Q: What surface does the binder cover on this target, the flagellar biosynthesis protein FlgN from Clostridiaceae?

Target: MSKSVEQLITVLKREYDIYRDYIDLAKKKKEIIIKGNIKELDHITGLEQDMILNMGKVDKIRVAIVGNLLNELKVKEVGSIGELVPYLEEQDRSKLIGLKDKLDKVLQEIQELNELNGKLIQQSLEYIDFNINLATSANTQGSTYGNRADEKNVKNKPNVFDVKI

Starting minibinder, 73 residues: MSAEELARRVRGFIRRFNKANDGNLLNEFLFNSHVILAAIAFEAGDDELVRRVLKKLEEIVEEVEEEDRRRRQ

Modelled complex:
Amino acid sequence: MSKSVEQLITVLKREYDIYRDYIDLAKKKKEIIIKGNIKELDHITGLEQDMILNMGKVDKIRVAIVGNLLNELKVKEVGSIGELVPYLEEQDRSKLIGLKDKLDKVLQEIQELNELNGKLIQQSLEYIDFNINLATSANTQGSTYGNRADEKNVKNKPNVFDVKI
Amino acid sequence: MSAEELARRVRGFIRRFNKANDGNLLNEFLFNSHVILAAIAFEAGDDELVRRVLKKLEEIVEEVEEEDRRRRQ
């Protein structure tokens, strides 16, 4: 096993650990939000930001290690672990494939959480827009009243929430 | 804070974040969870929490924009 391959395995394990720890903090964050503990929320958000900064540093190291490895293998470019594996010895391939599978699973979990959060954000913005429309209808009702003679039409719409989920 | 002001600021942060974030899934999760927290705080009528979460969102967006600038050098 070359030193560059050993370094790559080490840095990929570090990335996996950071992703795993981040997901664990995200789960705790959900509980903290439910309990309304503002101080604990501020603390856990700081830990999340520190993990993101650490991932950025590890990513730069991985890029450098991959660059060194490609030079050793006389390979110009690869874009993935899967593209790199054919250039490696069999024992190194097995370790990297195992790490790739673990990384793919954790990244898929994060992607699925992001997709759920995206849906929740869209629903929240629609709910905020609904509340804006209710306030505008009340203001228009008052404003229109000042400019219109027909008061019978001022109450043409009940105060109804249509909450979309 | 009014619903109009919240929506305006959140949409502004979303646009800035999407422009600067280079597919970083951790940044995306951190950002999205704070948008959701702002909505929850607004629903609860906790105006102080809303303001603090919006400040955190701005800090996140600024950090992501700085990362983008470094990446483009």
């Amino acid at each position: 096993m070359s030193k560059s391959v050993e370094q790559l395995i080490t840095v990929l394990k570090r990335e996996y650990d950071i992703y795993r720890d981040y997901i664990d903090l995200a789960k705790k964050k959900k509980e903290i939000i439910i309990k309304g503990n503002i101080k604990e929320l501020d603390h856990i958000t700081g830990l999340e930001q520190d993990m993101i900064l650490n991932m950025g540093k590890v990513d730069k190291i991985r890029v450098a290690i991959v660059g060194n490895l490609l030079n050793e293998l006389k390979v110009k470019e690869v874009g993935s672990i899967g593209e790199l594996v054919p250039y490696l010895e069999e024992q190194d391939r097995s370790k990297l494939i195992g790490l790739k599978d673990k990384l793919d699973k954790v990244l898929q979990e994060i992607q699925e959480l992001n997709e759920l959060n995206g849906k929740l954000i869209q629903q929240s913005l629609e709910y905020i827009d609904f509340n804006i429309n209710l306030a505008t209808s009340a203001n228009t009702q008052g404003s229109t009243y000042g400019n219109r003679a027909d008061e019978k039409n001022v109450k043409n719409k009940p105060n109804v929430f249509d909450v979309k989920i | 804070m009014s619903a109009e002001e919240l929506a305006r600021r959140v949409r502004g942060f979303i646009r800035r974040f999407n422009k600067a974030n280079d597919g970083n899934l951790l940044n995306e999760f951190l950002f999205n969870s704070h948008v959701i927290l702002a909505a929850i705080a607004f629903e609860a009528g906790d105006d102080e929490l809303v303001r603090r979460v919006l400040k955190k969102l701005e800090e996140i967006v600024e950090e992501v924009e700085e990362e983008d600038r470094r990446r483009r050098q």

A: It covers a helical surface that mixes hydrophobic residues, such as I38, I52 and I121, with polar ones, such as K29, D42 and N114. Binder helix 2 makes most of the contacts, with helices 1 and 3 adding others. All structures and binding effects here are computed, not measured.

Q: What happens to binding with the binder mutation I40A?

A: Predicted binding improves greatly, and this design becomes the current lead. On helix 2, I40 rests against target I33, whereas alanine only grazes target I38 and L41. The binder shifts, its F29 reaching target E48 and its I36 leaving target L120. The bulky isoleucine may have kept the helix from seating well.

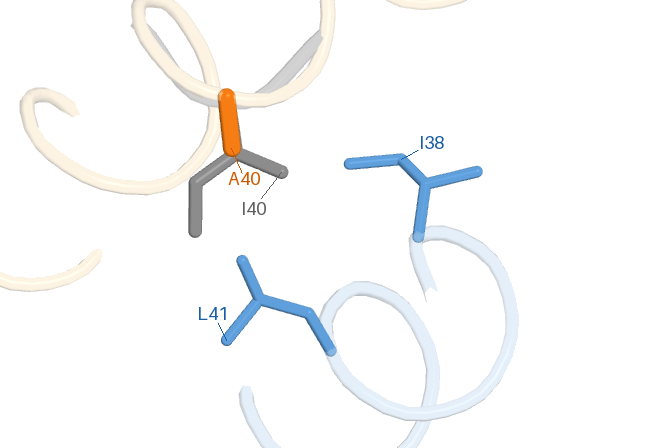
I40A near target I38 and L41, with the old binder overlaid on the new pose, the old side chain gray, the new one orange and target residues blue. Only one of the repeated predictions is pictured each time, with dashes for its possible hydrogen bonds; some don't hold up in repeat predictions, and the text doesn't count them.

Q: Would you expect I14Y to destabilise the complex?

A: Yes, the complex is predicted to be less stable, so I14 stays. This helix 1 residue lightly touches target I121 and L125, while tyrosine just brushes target N147. The binder moves, and its V10 and R11 lose their hold on target L125, suggesting that the ring is hard to accommodate.

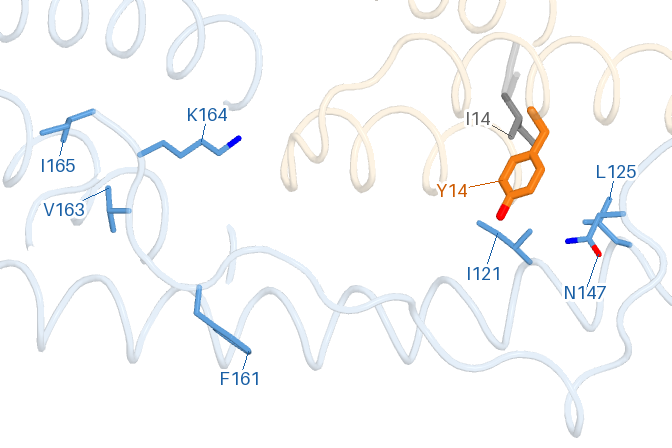
I14Y, with target I121, L125 and N147.

Q: Summarise the binding consequence of L30F.

A: Predicted binding is reduced, so leucine stays. On helix 2, L30 sits against target Q49 and I52; phenylalanine keeps both and adds E48. Other contacts appear too, but binder V10 and L25 lose target L125 and L107, respectively. Fitting the ring may cost packing elsewhere.

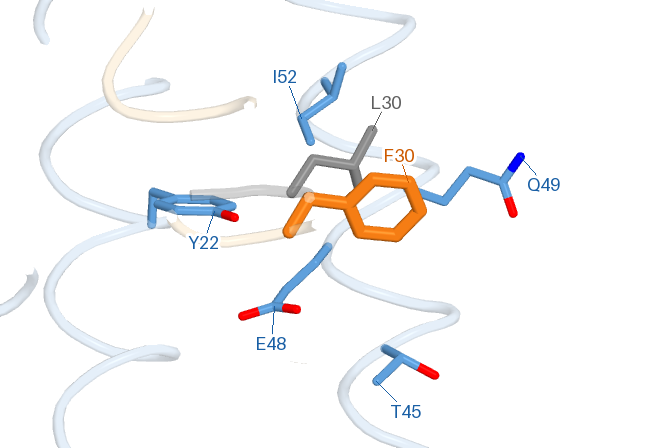
L30F, with target E48, Q49 and I52.

Q: Compared with the current lead, does N32E improve binding?

A: No, modelled binding declines, and the mutation is dropped. Either side chain lies against target N117 and I121 from helix 2, but glutamate repositions the binder, separating its V10 and R11 from target L125. A charge beside hydrophobic I121 is plausibly less welcome than a neutral amide.

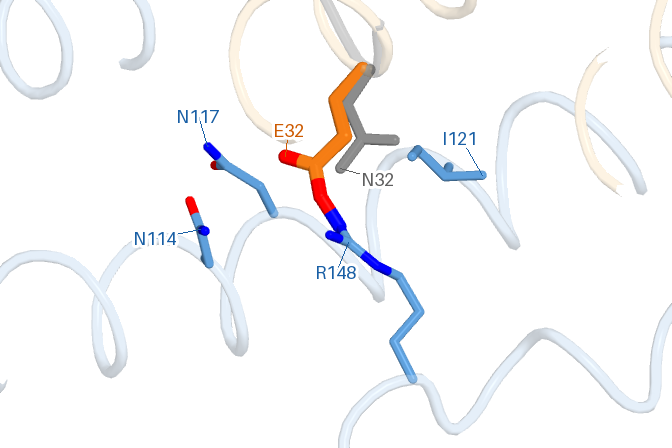
N32E near target N114, N117 and I121, with the old binder overlaid on the new pose.

Q: Could A39I boost affinity for the target?

A: Yes, it is predicted to, and this design is now the current lead. A39, on helix 2, has no consistent partner, whereas isoleucine reaches target S124. Binder I36 also regains target L120, and binder A3 meets target I132. The larger side chain probably fills spare room.

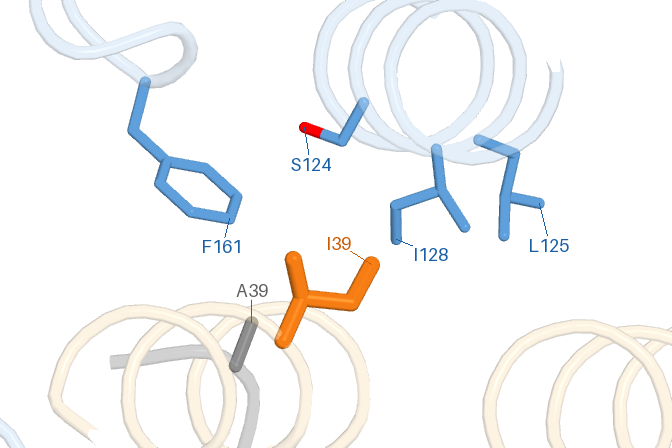
A39I, with target S124, L125 and I128.

Q: How does L37N compare with the current lead in affinity?

A: It falls far short in predicted affinity and is discarded. L37, on helix 2, nestles against target L41, D42 and T45. Asparagine instead hydrogen-bonds to target K29 and T45. Polar groups must shed water to form such bonds, which apparently cannot make up for the lost leucine packing.

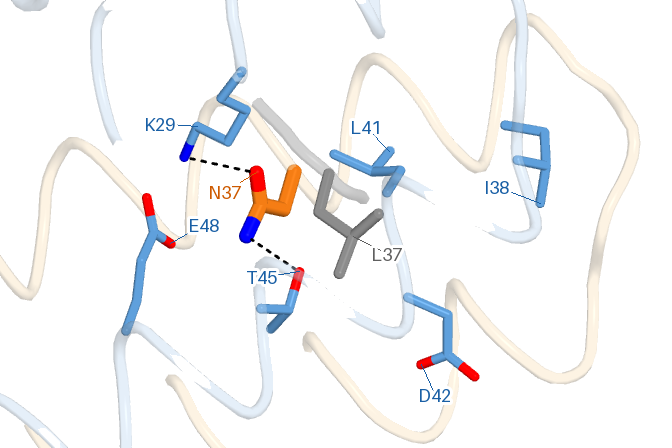
L37N, with target K29, L41, D42 and T45.

Q: What happens to binding with S33K?

A: Predicted binding gets weaker, so serine stays. S33, on helix 2, hydrogen-bonds to target K29 and E48. Lysine touches both but loses those bonds and brings its positive charge close to that of K29. Repulsion and bulk may both contribute.

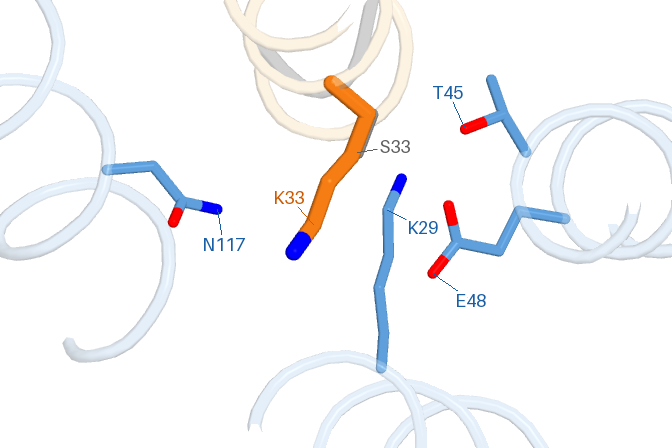
S33K, with target K29 and E48.

Q: Would you expect L49V to destabilise the complex?

A: No, predicted stability is about the same, and the current lead stands. L49, on helix 3, contacts target I38 and D42, while the shorter valine keeps only I38. Binder A44 replaces binder A41 against I38, so the packing seems able to adjust.

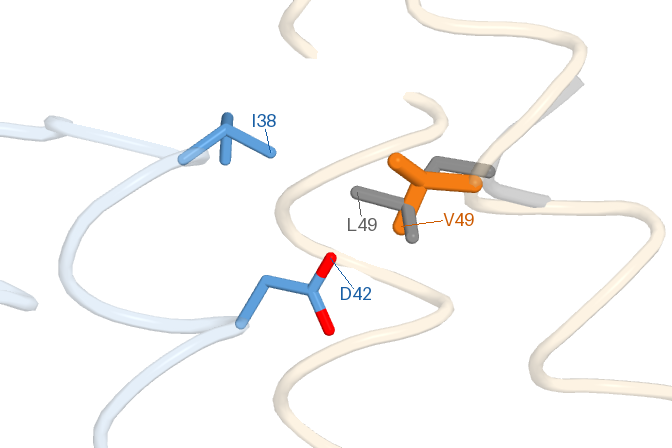
L49V, with target I38 and D42.

Q: Summarise the consequence of L49I at the same position.

A: Computed binding is essentially unaltered, so leucine remains. Isoleucine keeps target D42 and gives up I38, which binder A44 again picks up. Together, the two designs suggest that neither contact from position 49 is essential on its own.

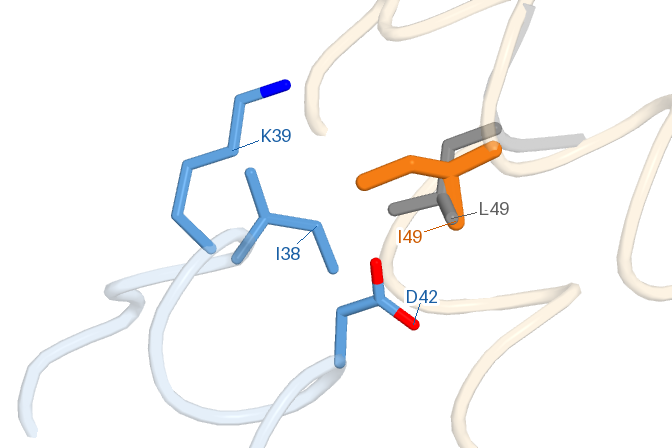
L49I, with target I38, K39 and D42.

Q: Does A44K bind better than the current lead?

A: No, predicted binding is on a par, and alanine stays. A44, on helix 2, skims target I38, while lysine lies against target G36 and I38. Its flexible chain may leave the charge in water, with little cost or benefit.

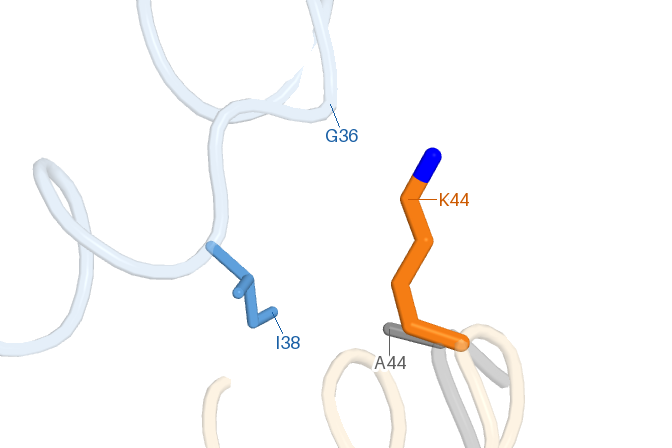
A44K, with target G36 and I38.

Q: Could L26S boost affinity?

A: No, binding is expected to stay level, so L26 is kept. This helix 2 leucine contacts target Y19, Y22, I52, M55 and I110. Serine trades that packing for a hydrogen bond to Y22, and binder N32 gains one to the backbone of target N114. These may compensate, but the contacts do not fully explain the tolerance.

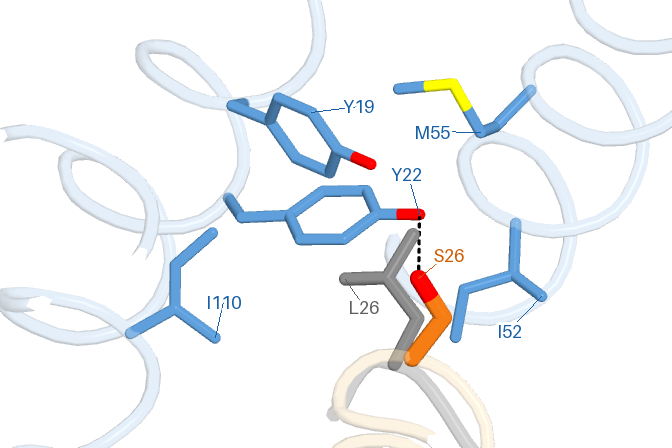
L26S, with target Y19, Y22, I52, M55 and I110.

Q: How does the affinity of E43I compare?

A: In the predictions it closely matches the current lead, which stands. E43, on helix 2, has no lasting contact; isoleucine meets target P158 and V160. Binder F42 and D47 also engage this C-terminal stretch, the latter through a salt bridge to K155. Reaching this region seems to add little.

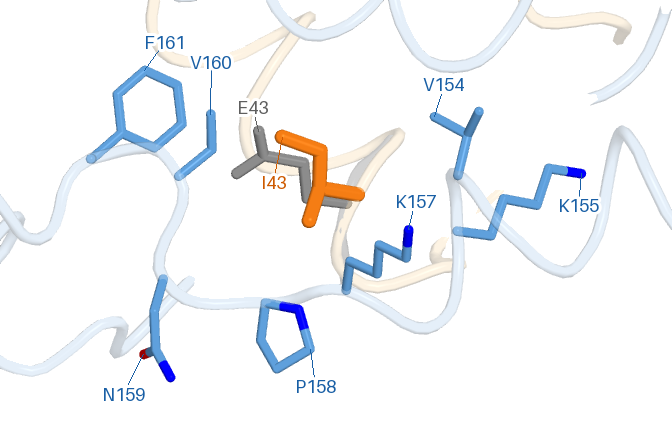
E43I, with target K155, P158 and V160.

Q: What happens to binding with F29L?

A: Predicted binding improves, making this design the current lead. F29, on helix 2, contacts target Y22, A26, E48, L113 and N114. Leucine keeps Y22 and N114 and exchanges the rest for hydrophobic I52 and I110. Binder L25 and position 29 lose backbone hydrogen bonds to N114, while binder E28 and N32 gain hydrogen bonds to it. The smaller side chain may fit better and let its neighbours settle.

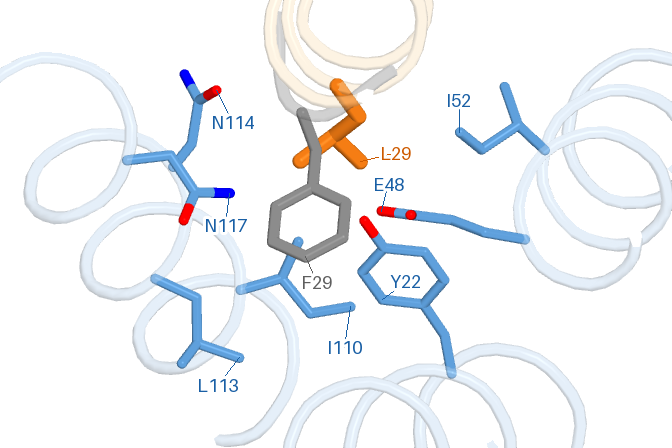
F29L, with target Y22, I52, I110 and N114.

Q: Would you expect L26I to destabilise that complex?

A: No, modelled stability hardly changes, and leucine stays. In the current lead, binder L26 leans only on target M55, and isoleucine does likewise. The different branching seems unimportant.

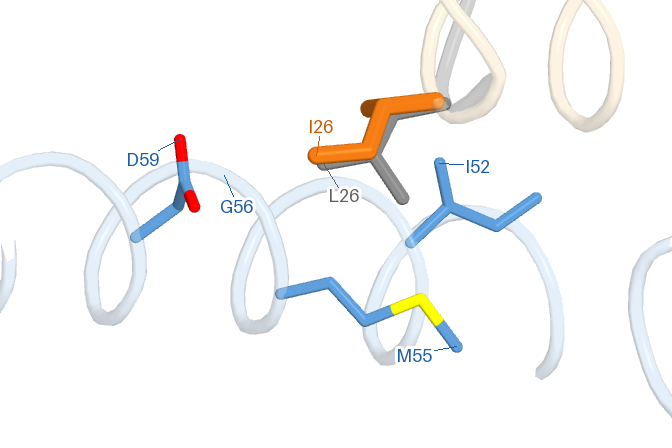
L26I, with target I52, M55 and G56.

Q: Summarise the binding consequence of A7L.

A: Predicted binding is effectively unaltered, so the mutation is left out. A7, on helix 1, scarcely reaches target L125, I128 and D129. Leucine presses against these and I132, but binder R11 loses its packing on target L125, perhaps offsetting the gain.

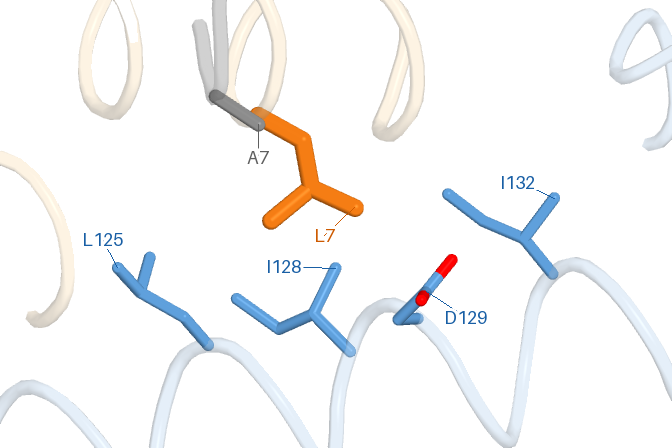
A7L, with target L125, I128, D129 and I132.

Q: Does S33Y improve on the current lead?

A: No, predicted binding declines, and serine is retained. Binder S33 now only grazes target K29, T45 and E48. Tyrosine contacts target K29, E48 and N117, hydrogen-bonding to the last. However, binder L29 loses target I52, and binder H34 loses its packing and hydrogen bond with target Q49. As with lysine, a large residue may crowd this spot.

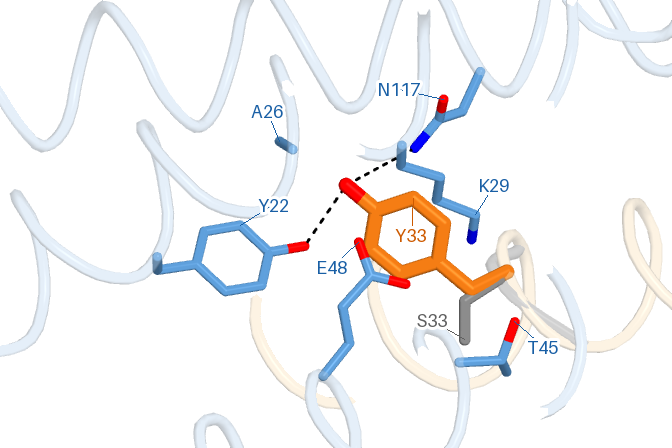
S33Y, with target K29, T45, E48 and N117.

Q: Could R52K boost affinity?

A: No, computed binding stays level, and arginine remains. Both residues form a salt bridge from helix 3 to target D42, so either positive side chain appears to serve.

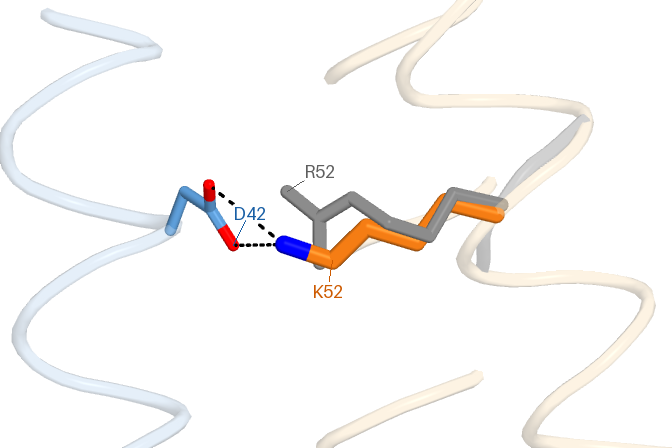
R52K, with target D42.

Q: How does I36E compare with the current lead?

A: It is a close match in predicted affinity and is not carried forward. I36, on helix 2, rests on target N117, L120 and I121. Glutamate instead touches target I33 and forms a salt bridge with target K29, which may repay the lost packing.

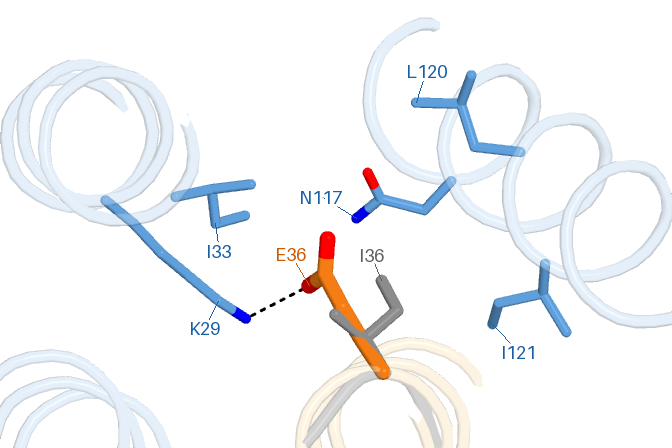
I36E, with target K29, I33, N117, L120 and I121.

Q: What happens to binding with E28H?

A: Predicted binding is roughly unchanged, so glutamate stays. Both residues hydrogen-bond from helix 2 to target N114, and histidine also lies against it. The negative charge seems dispensable.

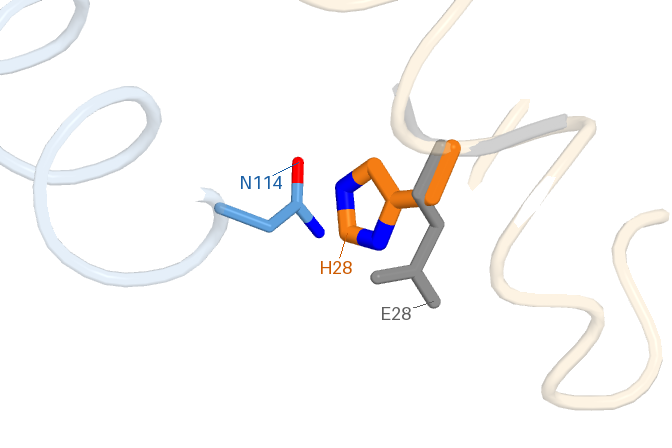
E28H, with target N114.

Q: Which design is best overall?

A: The one carrying I40A, A39I and F29L, which is predicted to bind far better than the start and has a confidently modelled interface.

Its sequence: MSAEELARRVRGFIRRFNKANDGNLLNELLFNSHVILAIAAFEAGDDELVRRVLKKLEEIVEEVEEEDRRRRQ

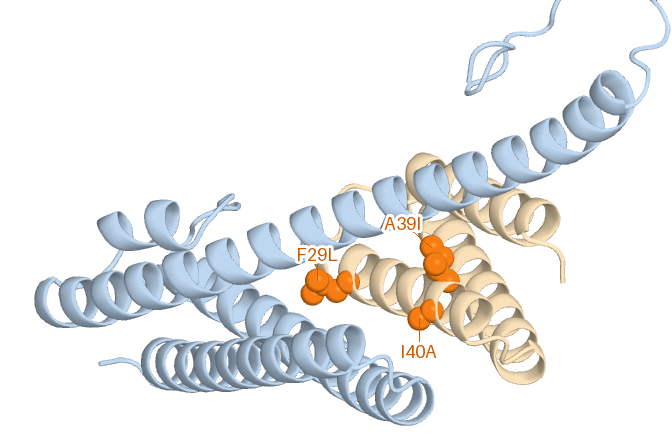
The final complex, with the target pale blue, the binder pale orange and side chains that differ from the start as orange spheres.

Q: What does this target want from a binder?

A: The predictions favor a closely fitted helix 2 with hydrophobic side chains of suitable size: alanine over isoleucine at binder position 40, isoleucine at 39 against target S124 and L125, leucine at 29 among target Y22, I52 and I110, and leucine at 37 against target L41, D42 and T45. Between them, they favor a small serine at 33 and a neutral asparagine at 32, which joins binder position 28 in hydrogen-bonding to target N114.

On the other helices, binder V10 and R11 cover target L125, R11 pairs with target D129, and either arginine or lysine at 52 pairs with target D42. Binder positions 7, 26, 28, 36, 43, 44 and 49 accept the mutations tried with little predicted effect, even when contacts are added.

The predictions argue most strongly against isoleucine at 40 and polar asparagine at 37. They also disfavor large residues at 33, glutamate at 32 and the aromatic rings tried at 14, 29 and 30.